Antibody Fv variants against ribosomal protein eS24

The target was eS24, a protein of the small ribosomal subunit of Thermococcus sibiricus. Its site spanned a strand surface rich in tyrosines and charged residues, together with neighbouring loops and helices.

Target sequence: MEIRVIDTKENKLLGRKEIYFEVIHEGEPTPSRADVKGKLVAMLDLNPEATVVQYIRSYFGSHVSEGYAKAYESKERMLYIEPEYVLRREGIIQEQEE

Starting Fv: VH: QITLKESGPTLVKPTQTLTLTCTFSGFSVSSLALRVSWIRQPPGKALEWLALINARDLKYNNPSLKSRLTVTKDTSKNQVVLTMTNMDPVDTATYYCARGDGLPFLAYWGQGTLVTVSS VL: DIQMTQSPSSLSTSVGDRVTITCRASQGIETLLAWYQQKPGKAPKLLIYEAFVLESGVASRFSGSGSGTDFTFTISSLQPEDVATYFCQQVYDFPYTFGQGTKLEIK

Structure prediction before any mutation:
Amino acid sequence: MEIRVIDTKENKLLGRKEIYFEVIHEGEPTPSRADVKGKLVAMLDLNPEATVVQYIRSYFGSHVSEGYAKAYESKERMLYIEPEYVLRREGIIQEQEE
Amino acid sequence: QITLKESGPTLVKPTQTLTLTCTFSGFSVSSLALRVSWIRQPPGKALEWLALINARDLKYNNPSLKSRLTVTKDTSKNQVVLTMTNMDPVDTATYYCARGDGLPFLAYWGQGTLVTVSS
Amino acid sequence: DIQMTQSPSSLSTSVGDRVTITCRASQGIETLLAWYQQKPGKAPKLLIYEAFVLESGVASRFSGSGSGTDFTFTISSLQPEDVATYFCQQVYDFPYTFGQGTKLEIK
């Protein structure tokens, strides 16, 4: 698969980069969030512990998917801002004990 | 400053084809961040999302209207074009073009253009 | 299609009051929801994206919360200029449907 960064938006209040990208996956199914995250982190020199992929979405059964990822300035900032379900889906936190 | 402006006919007869143009200023339709939607609003009613086109010419039409809608871009004129066939009086609405910066959240809207469909 | 149901359909209240508007999705949409303000004769204006993130240049009295199916839009202290119709929109799956709107008026 190939990833193309479309735009990056800096959100200074939240201390994060909002990364808009495409995944080109000709001859392959839509890639997993984990695979895409690994490649984004390597391409953009991000902190893997402070980066989440919100979604990867395909058009028309096409070989191109669009995606949205958020790269925080620190893990602490990410844990403070991100919704709990995203953190759980990313395996950053486990089941809440309450 | 990024602006969008819809233009086209204000009166269309039933069965005719509507062509609307969205012209950008301060932003290029050749941008990799291009993501443009068309939305309509019948008088006094809710907004209805119609169609989308992005920088790679990937398109999605609202399934309820998909056979009637065509969205294209003209990079030489810095425009996005909506074509809607077989107009009917129920299609009377204000038509908007709107964009996000690669996101589906619509940060920039045109002023809208009222299209009336009557004989 | 994902249906978006807003409540209430209209609301009349006083300057300085706290306003709460809800939006319910017919299926889970994560946090992929926006809130728009539309004044008569004008295009909608984006206030909040990703359920809770305030758009640049938007007053801090506006806020949003929620995830999944249930979302809340709040004006902490209503101002005269906030008289408008408010819409939610999901951007989880095509078509990107809007709620039917909530008309906000001042008594």

Binder residues are marked HC (heavy chain) or LC (light chain) and numbered sequentially along each chain; unmarked residues are the target's. All structures and binding changes came from computational prediction rather than laboratory measurement. Each design was compared with the parent sequence, the best one up to that point.

Design 1. With HC leucine 32 changed to isoleucine and HC alanine 33 to histidine, the predicted interaction was undisturbed. HC His33 packed against Asp7 and hydrogen-bonded to it and to the Ile6 backbone, while HC Ile32 gave up the leucine's packing against Arg4 and Ile6. Gain and loss may have cancelled, and neither edit was kept.

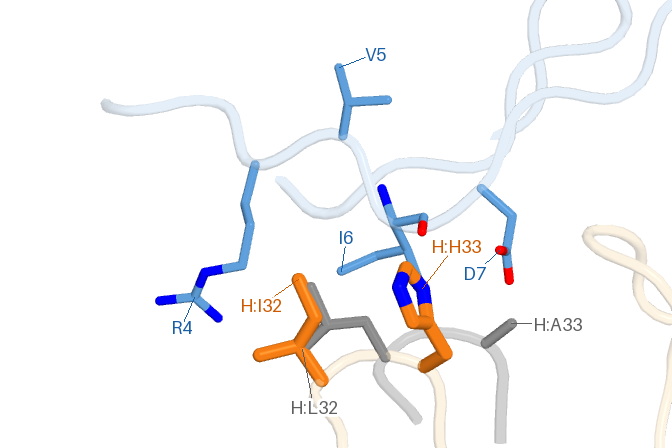
HC leucine 32 to isoleucine and HC alanine 33 to histidine, with old side chains gray, new ones orange, and target Arg4, Val5, Ile6 and Asp7 blue. These views use one predicted model apiece and draw its polar contacts as dashes; some don't hold up in repeat predictions, and the text doesn't count them.

Design 2. LC leucine 32 to tyrosine and LC valine 53 to aspartate on the binder: predicted binding was far down against the parent sequence. The original side chains had rested against Tyr55 and Leu14, respectively. Extra bulk, or a charge beside a hydrophobic residue, may have been responsible, but the discarded design could not be placed reliably on the target.

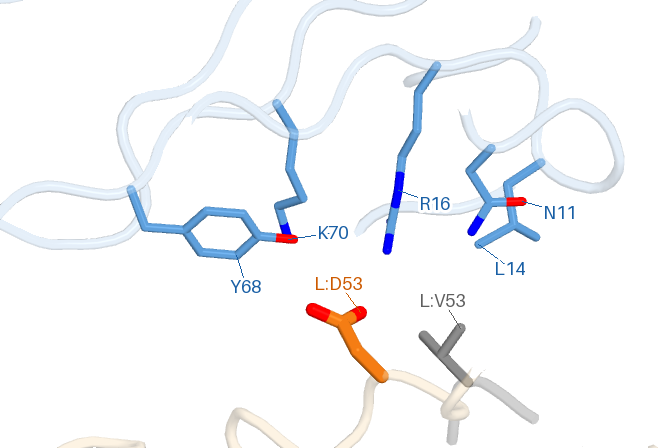
LC valine 53 to aspartate, with Asn11, Leu14 and Arg16.

Design 3. The call for HC tyrosine 60 to valine and HC leucine 103 to isoleucine was that predicted binding stayed flat. HC Val60 made no lasting contact where the tyrosine had grazed Phe60, and packing at HC 103 moved from Tyr68 to Tyr20. Trading one aromatic partner for another apparently offered little, and the parent sequence stood.

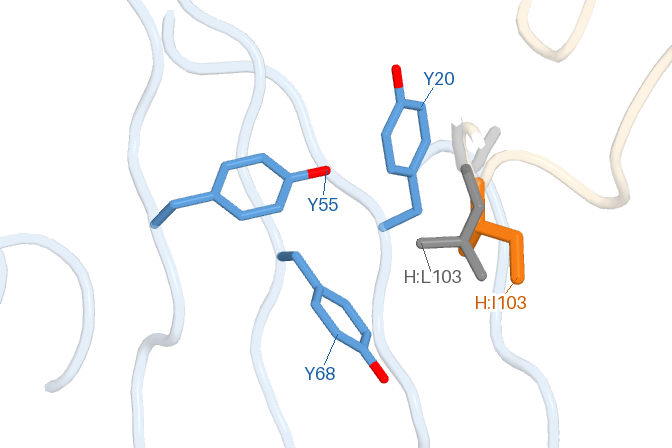
HC leucine 103 to isoleucine, with Tyr20, Tyr55 and Tyr68.

Design 4. Carrying HC leucine 32 to alanine and HC leucine 58 to tyrosine, the modelled complex appeared as stable as that of the parent sequence. HC Ala32 still reached Ile6, though not Arg4, and HC Tyr58 lay against Tyr59 as the leucine had. The largely preserved packing could explain the tie. Neither edit was retained.

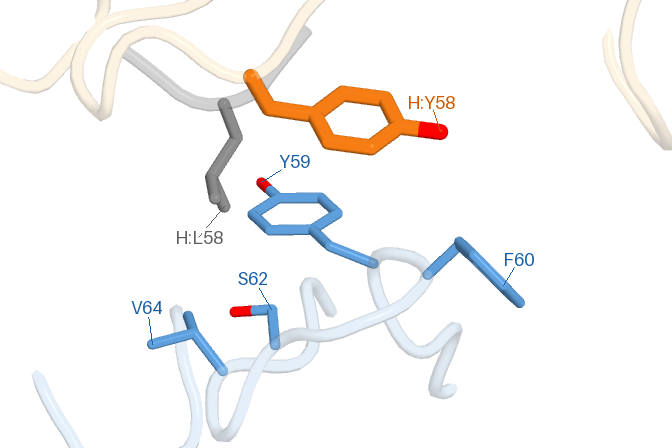
HC leucine 58 to tyrosine, with Tyr59, Phe60, Ser62 and Val64.

Design 5. Due to the edits HC leucine 32 to valine and HC leucine 58 to glutamate, the predicted interaction was slightly reinforced. HC Val32 kept Ile6 but lost Arg4, and HC Glu58 exchanged packing against Tyr59 for a hydrogen bond to Ser62. Nearby, HC Arg56 gained a salt bridge to Glu66 and no longer sat close to the like-charged Arg4. Better polar pairing may have helped, and both edits were carried forward.

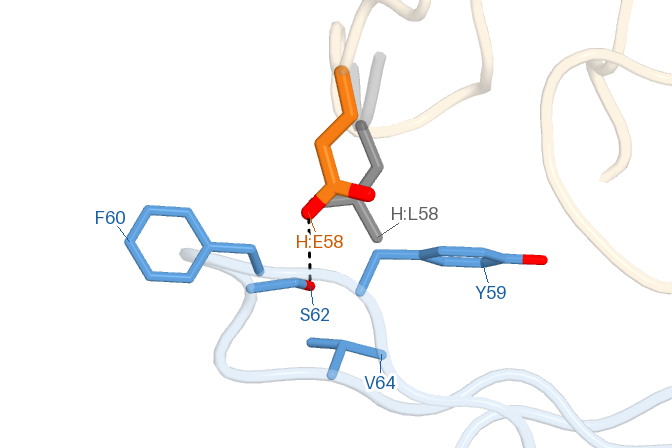
HC leucine 58 to glutamate, with Tyr59, Phe60, Ser62 and Val64.

Design 6. HC arginine 56 to threonine and LC tyrosine 92 to alanine on the binder: computed binding fell far below that of the parent sequence. The short, neutral threonine lost the arginine's salt bridges to Glu22 and Glu66 and its packing against Glu22 and Val64. LC Ala92 preserved the backbone hydrogen bond to Arg57, so the HC edit seemed the likelier cause, though it was not tested alone. Both were dropped.

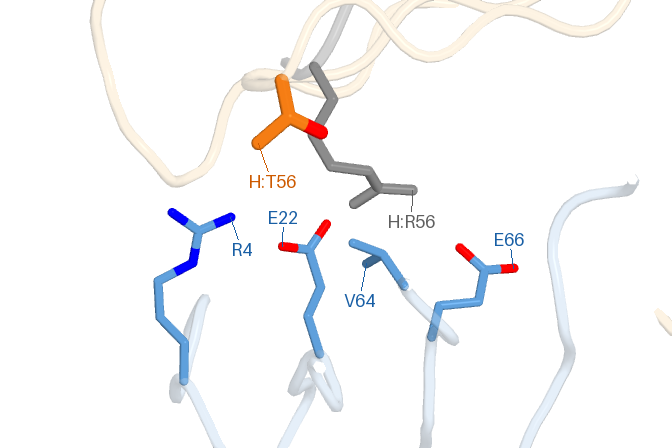
HC arginine 56 to threonine, with Arg4, Glu22, Val64 and Glu66.

Design 7. For HC leucine 103 to glycine and LC phenylalanine 94 to arginine, the call was a large rise in predicted binding. HC Leu103 had packed against Tyr20 and Tyr68, whereas the glycine only brushed Tyr20. LC Arg94 took over the contact with Tyr59. These contacts did not explain the gain, although glycine might have relieved crowding or strain in the third HC binding loop. This design became the parent sequence.

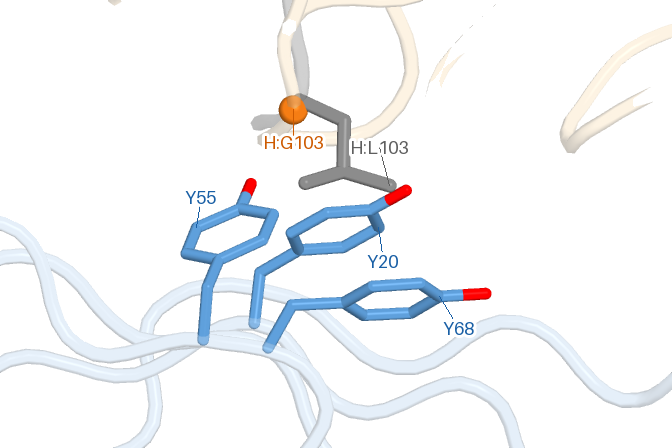
HC leucine 103 to glycine, with Tyr20, Tyr55 and Tyr68.

Design 8. Carrying HC aspartate 101 to glutamate and LC arginine 94 to tyrosine, the complex was predicted to be about as stable as before. The longer HC Glu101 kept the salt bridge to Lys9, added packing there and avoided the like charge of Asp7. LC Tyr94 met Tyr59 as the arginine had. The apparently tidier contacts brought no advantage, and the edits were set aside.

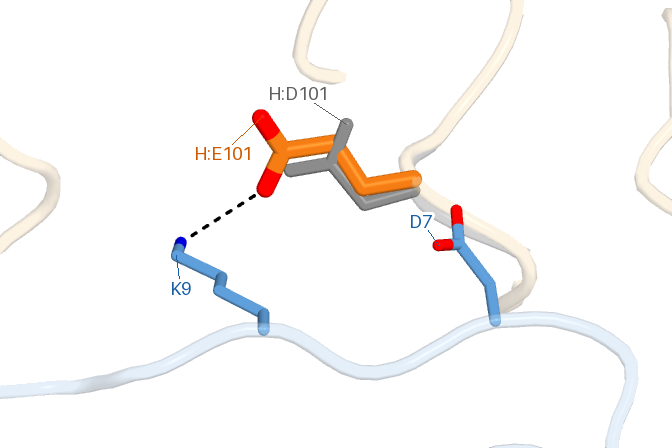
HC aspartate 101 to glutamate, with Asp7 and Lys9.

Design 9. Due to the edits HC arginine 35 to tryptophan and LC glutamate 50 to tyrosine, the predicted interaction was severely undermined. HC Arg35 had paired with Glu66, while LC Glu50 had formed salt bridges to Arg16 and Lys70 and a hydrogen bond to Tyr68. Neutral aromatics cannot form salt bridges, a plausible reason for the drop, but the new arrangement was too uncertain to interpret. The parent sequence remained.

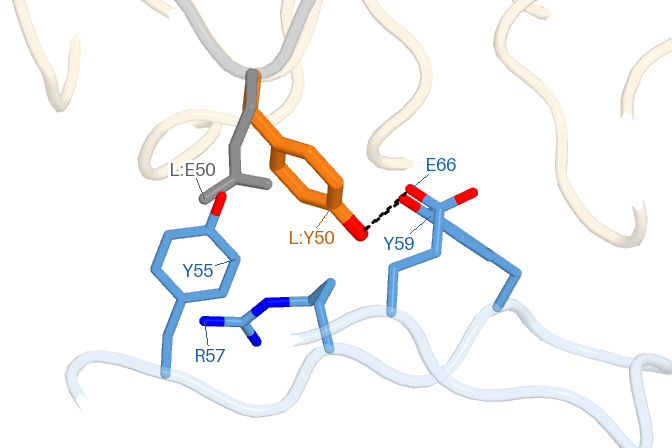
LC glutamate 50 to tyrosine, with the old binder overlaid on the new pose and Tyr55, Arg57, Tyr59 and Glu66 drawn.

Design 10. LC threonine 31 to histidine on the binder: predicted binding was up against the parent sequence. The histidine retained the threonine's hydrogen bonds and packing with Tyr85 and also reached Pro83. Its flat, polar ring probably covered more of this patch without sacrificing hydrogen bonding. Elsewhere, HC Glu58 gained packing against Tyr59. The edit was adopted.

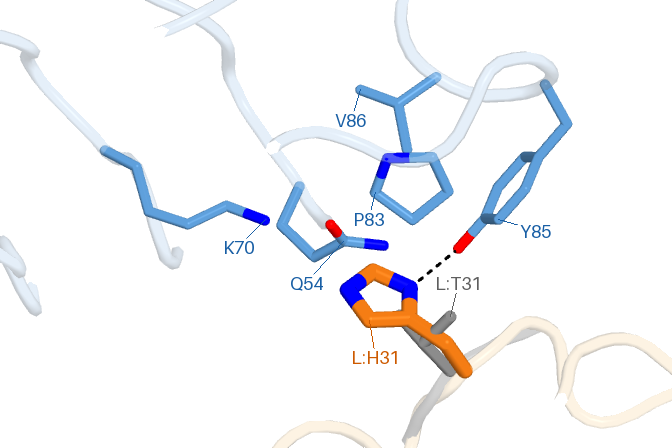
LC threonine 31 to histidine, with Gln54, Pro83, Tyr85 and Val86.

Design 11. The call for HC glutamate 58 to tyrosine and LC glutamate 50 to tryptophan was a steep fall in predicted binding. HC Glu58 had contacted Tyr59 and Ser62, and LC Glu50 had engaged Arg16, Tyr68 and Lys70. No dependable binding geometry emerged. Because HC Tyr58 had been tolerated in design 4, suspicion fell mainly on replacing the LC carboxylate with a bulky ring. Neither edit was kept.

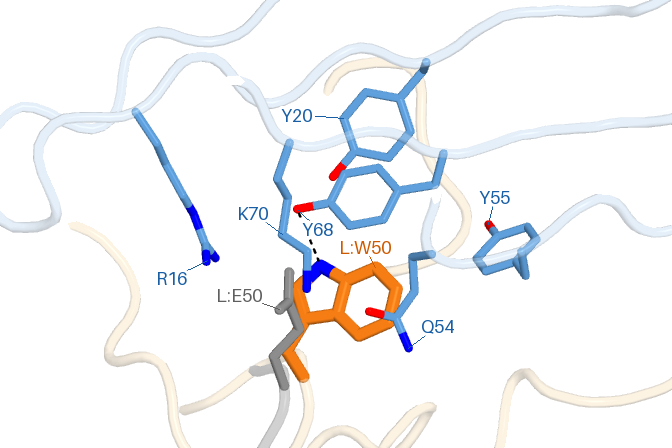
LC glutamate 50 to tryptophan, with Arg16, Tyr55, Tyr68 and Lys70.

Design 12. Carrying HC glycine 102 to methionine and HC proline 104 to glutamine, the modelled complex appeared less stable than that of the parent sequence. HC Met102 packed against Asp7, Thr8, Ile19 and Tyr20, where glycine had hardly made contact, while HC Gln104, like the proline, only skimmed the target. LC Tyr92 lost its backbone hydrogen bond to Arg57. Glycine and proline may have supported a loop shape worth more than the added packing, and both stayed.

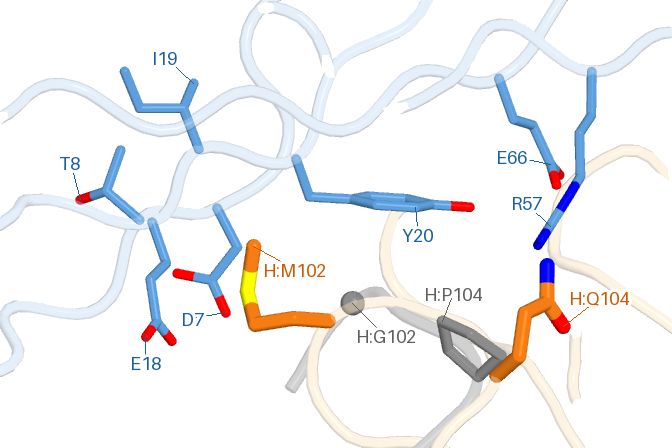
HC glycine 102 to methionine and HC proline 104 to glutamine, with Asp7, Thr8, Ile19, Tyr20 and Arg57.

Design 13. Due to the framework edit LC tyrosine 49 to histidine, the predicted interaction was weakened. The tyrosine had hydrogen-bonded to Asn11 and Glu18 and packed against the latter. Histidine kept only the hydrogen bond to Glu18, presumably being too short to span both residues. The edit was discarded.

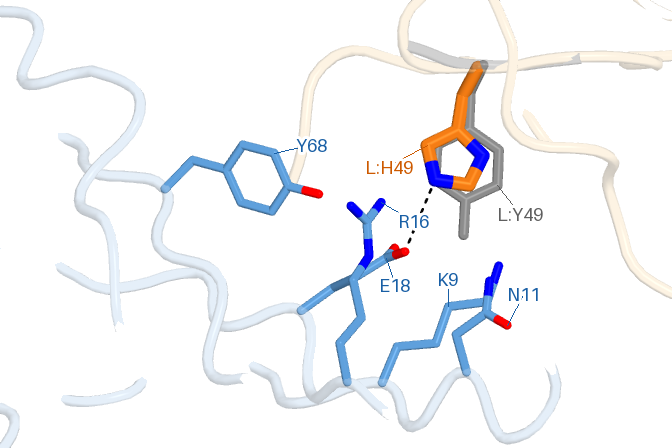
LC tyrosine 49 to histidine, with Lys9, Asn11, Arg16 and Glu18.

Design 14. HC tyrosine 60 to histidine and LC arginine 94 to phenylalanine on the binder: expected binding was slightly up against the parent sequence. HC His60 settled against Tyr59, whereas HC Tyr60 had lacked a consistent contact. The restored LC Phe94 also packed against Tyr59, without the arginine's hydrogen bond, and HC Glu58 lost its packing there. Flanking Tyr59 with rings may have provided the small gain. Both edits were carried forward.

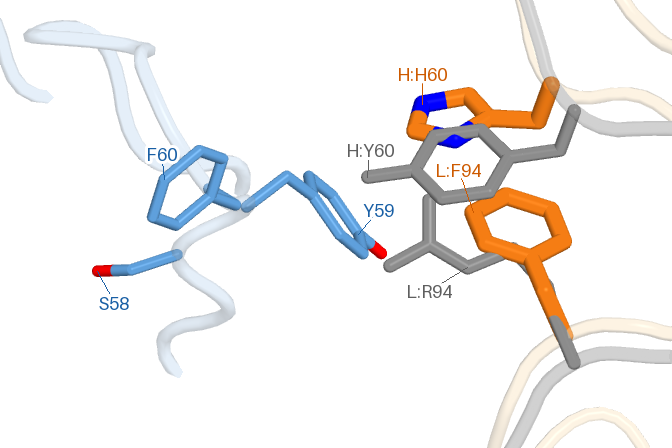
HC tyrosine 60 to histidine and LC arginine 94 to phenylalanine, with Ser58, Tyr59 and Phe60.

Design 15. For HC alanine 33 to serine and LC phenylalanine 94 to tyrosine, the call was essentially unchanged predicted binding. HC Ser33 kept the packing against Ile6 but not Asp7, and LC Tyr94 remained on Tyr59. Neither new hydroxyl found a hydrogen-bond partner on the target, and HC Glu58 lost its bond to Ser62. The parent sequence was retained.

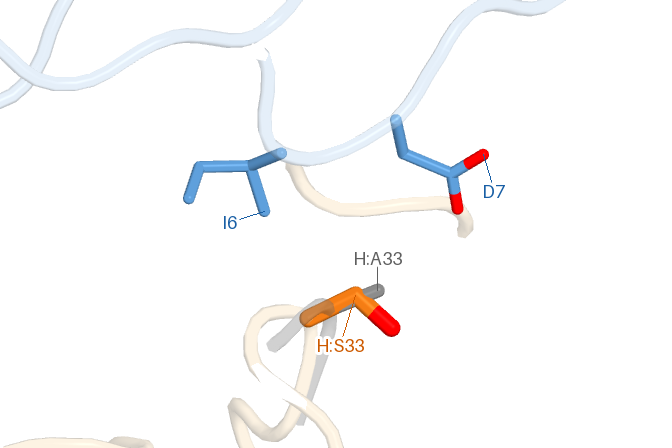
HC alanine 33 to serine, with Ile6 and Asp7.

Design 14 was the best overall, with a confidently modelled interface and far better predicted binding than the starting Fv. It differed from the start by HC Val32, HC Glu58, HC His60, HC Gly103 and LC His31.

Final Fv: VH: QITLKESGPTLVKPTQTLTLTCTFSGFSVSSVALRVSWIRQPPGKALEWLALINARDEKHNNPSLKSRLTVTKDTSKNQVVLTMTNMDPVDTATYYCARGDGGPFLAYWGQGTLVTVSS VL: DIQMTQSPSSLSTSVGDRVTITCRASQGIEHLLAWYQQKPGKAPKLLIYEAFVLESGVASRFSGSGSGTDFTFTISSLQPEDVATYFCQQVYDFPYTFGQGTKLEIK

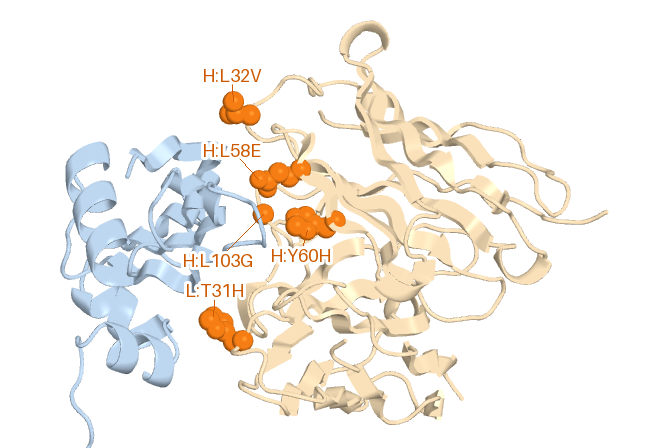
The final complex, with the target pale blue, the binder pale orange and side chains that differ from the start as orange spheres.

The predictions favored a binder that matched the site's mixed charges: an acid at LC 50 for Arg16 and Lys70, and arginines at HC 35 and HC 56 for Glu66 and Glu22. They also favored aliphatic residues at LC 32 and LC 53, against Tyr55 and Leu14. The evidence for all of these came from paired edits. Single edits supported tyrosine at LC 49, spanning Asn11 and Glu18, and histidine at LC 31, against Pro83 and Tyr85.

Glycine was the likely preference at HC 103, since the large gain survived reversal of its partner edit at LC 94. That LC position accepted phenylalanine, tyrosine or arginine against Tyr59, and HC 32, HC 33, HC 58 and HC 60 were also tolerant. The predictions argued against replacing the key salt bridges with aromatic or short neutral side chains, adding bulk and charge at the LC hydrophobic contacts, shortening LC Tyr49, or trading HC Gly102 and HC Pro104 for larger residues.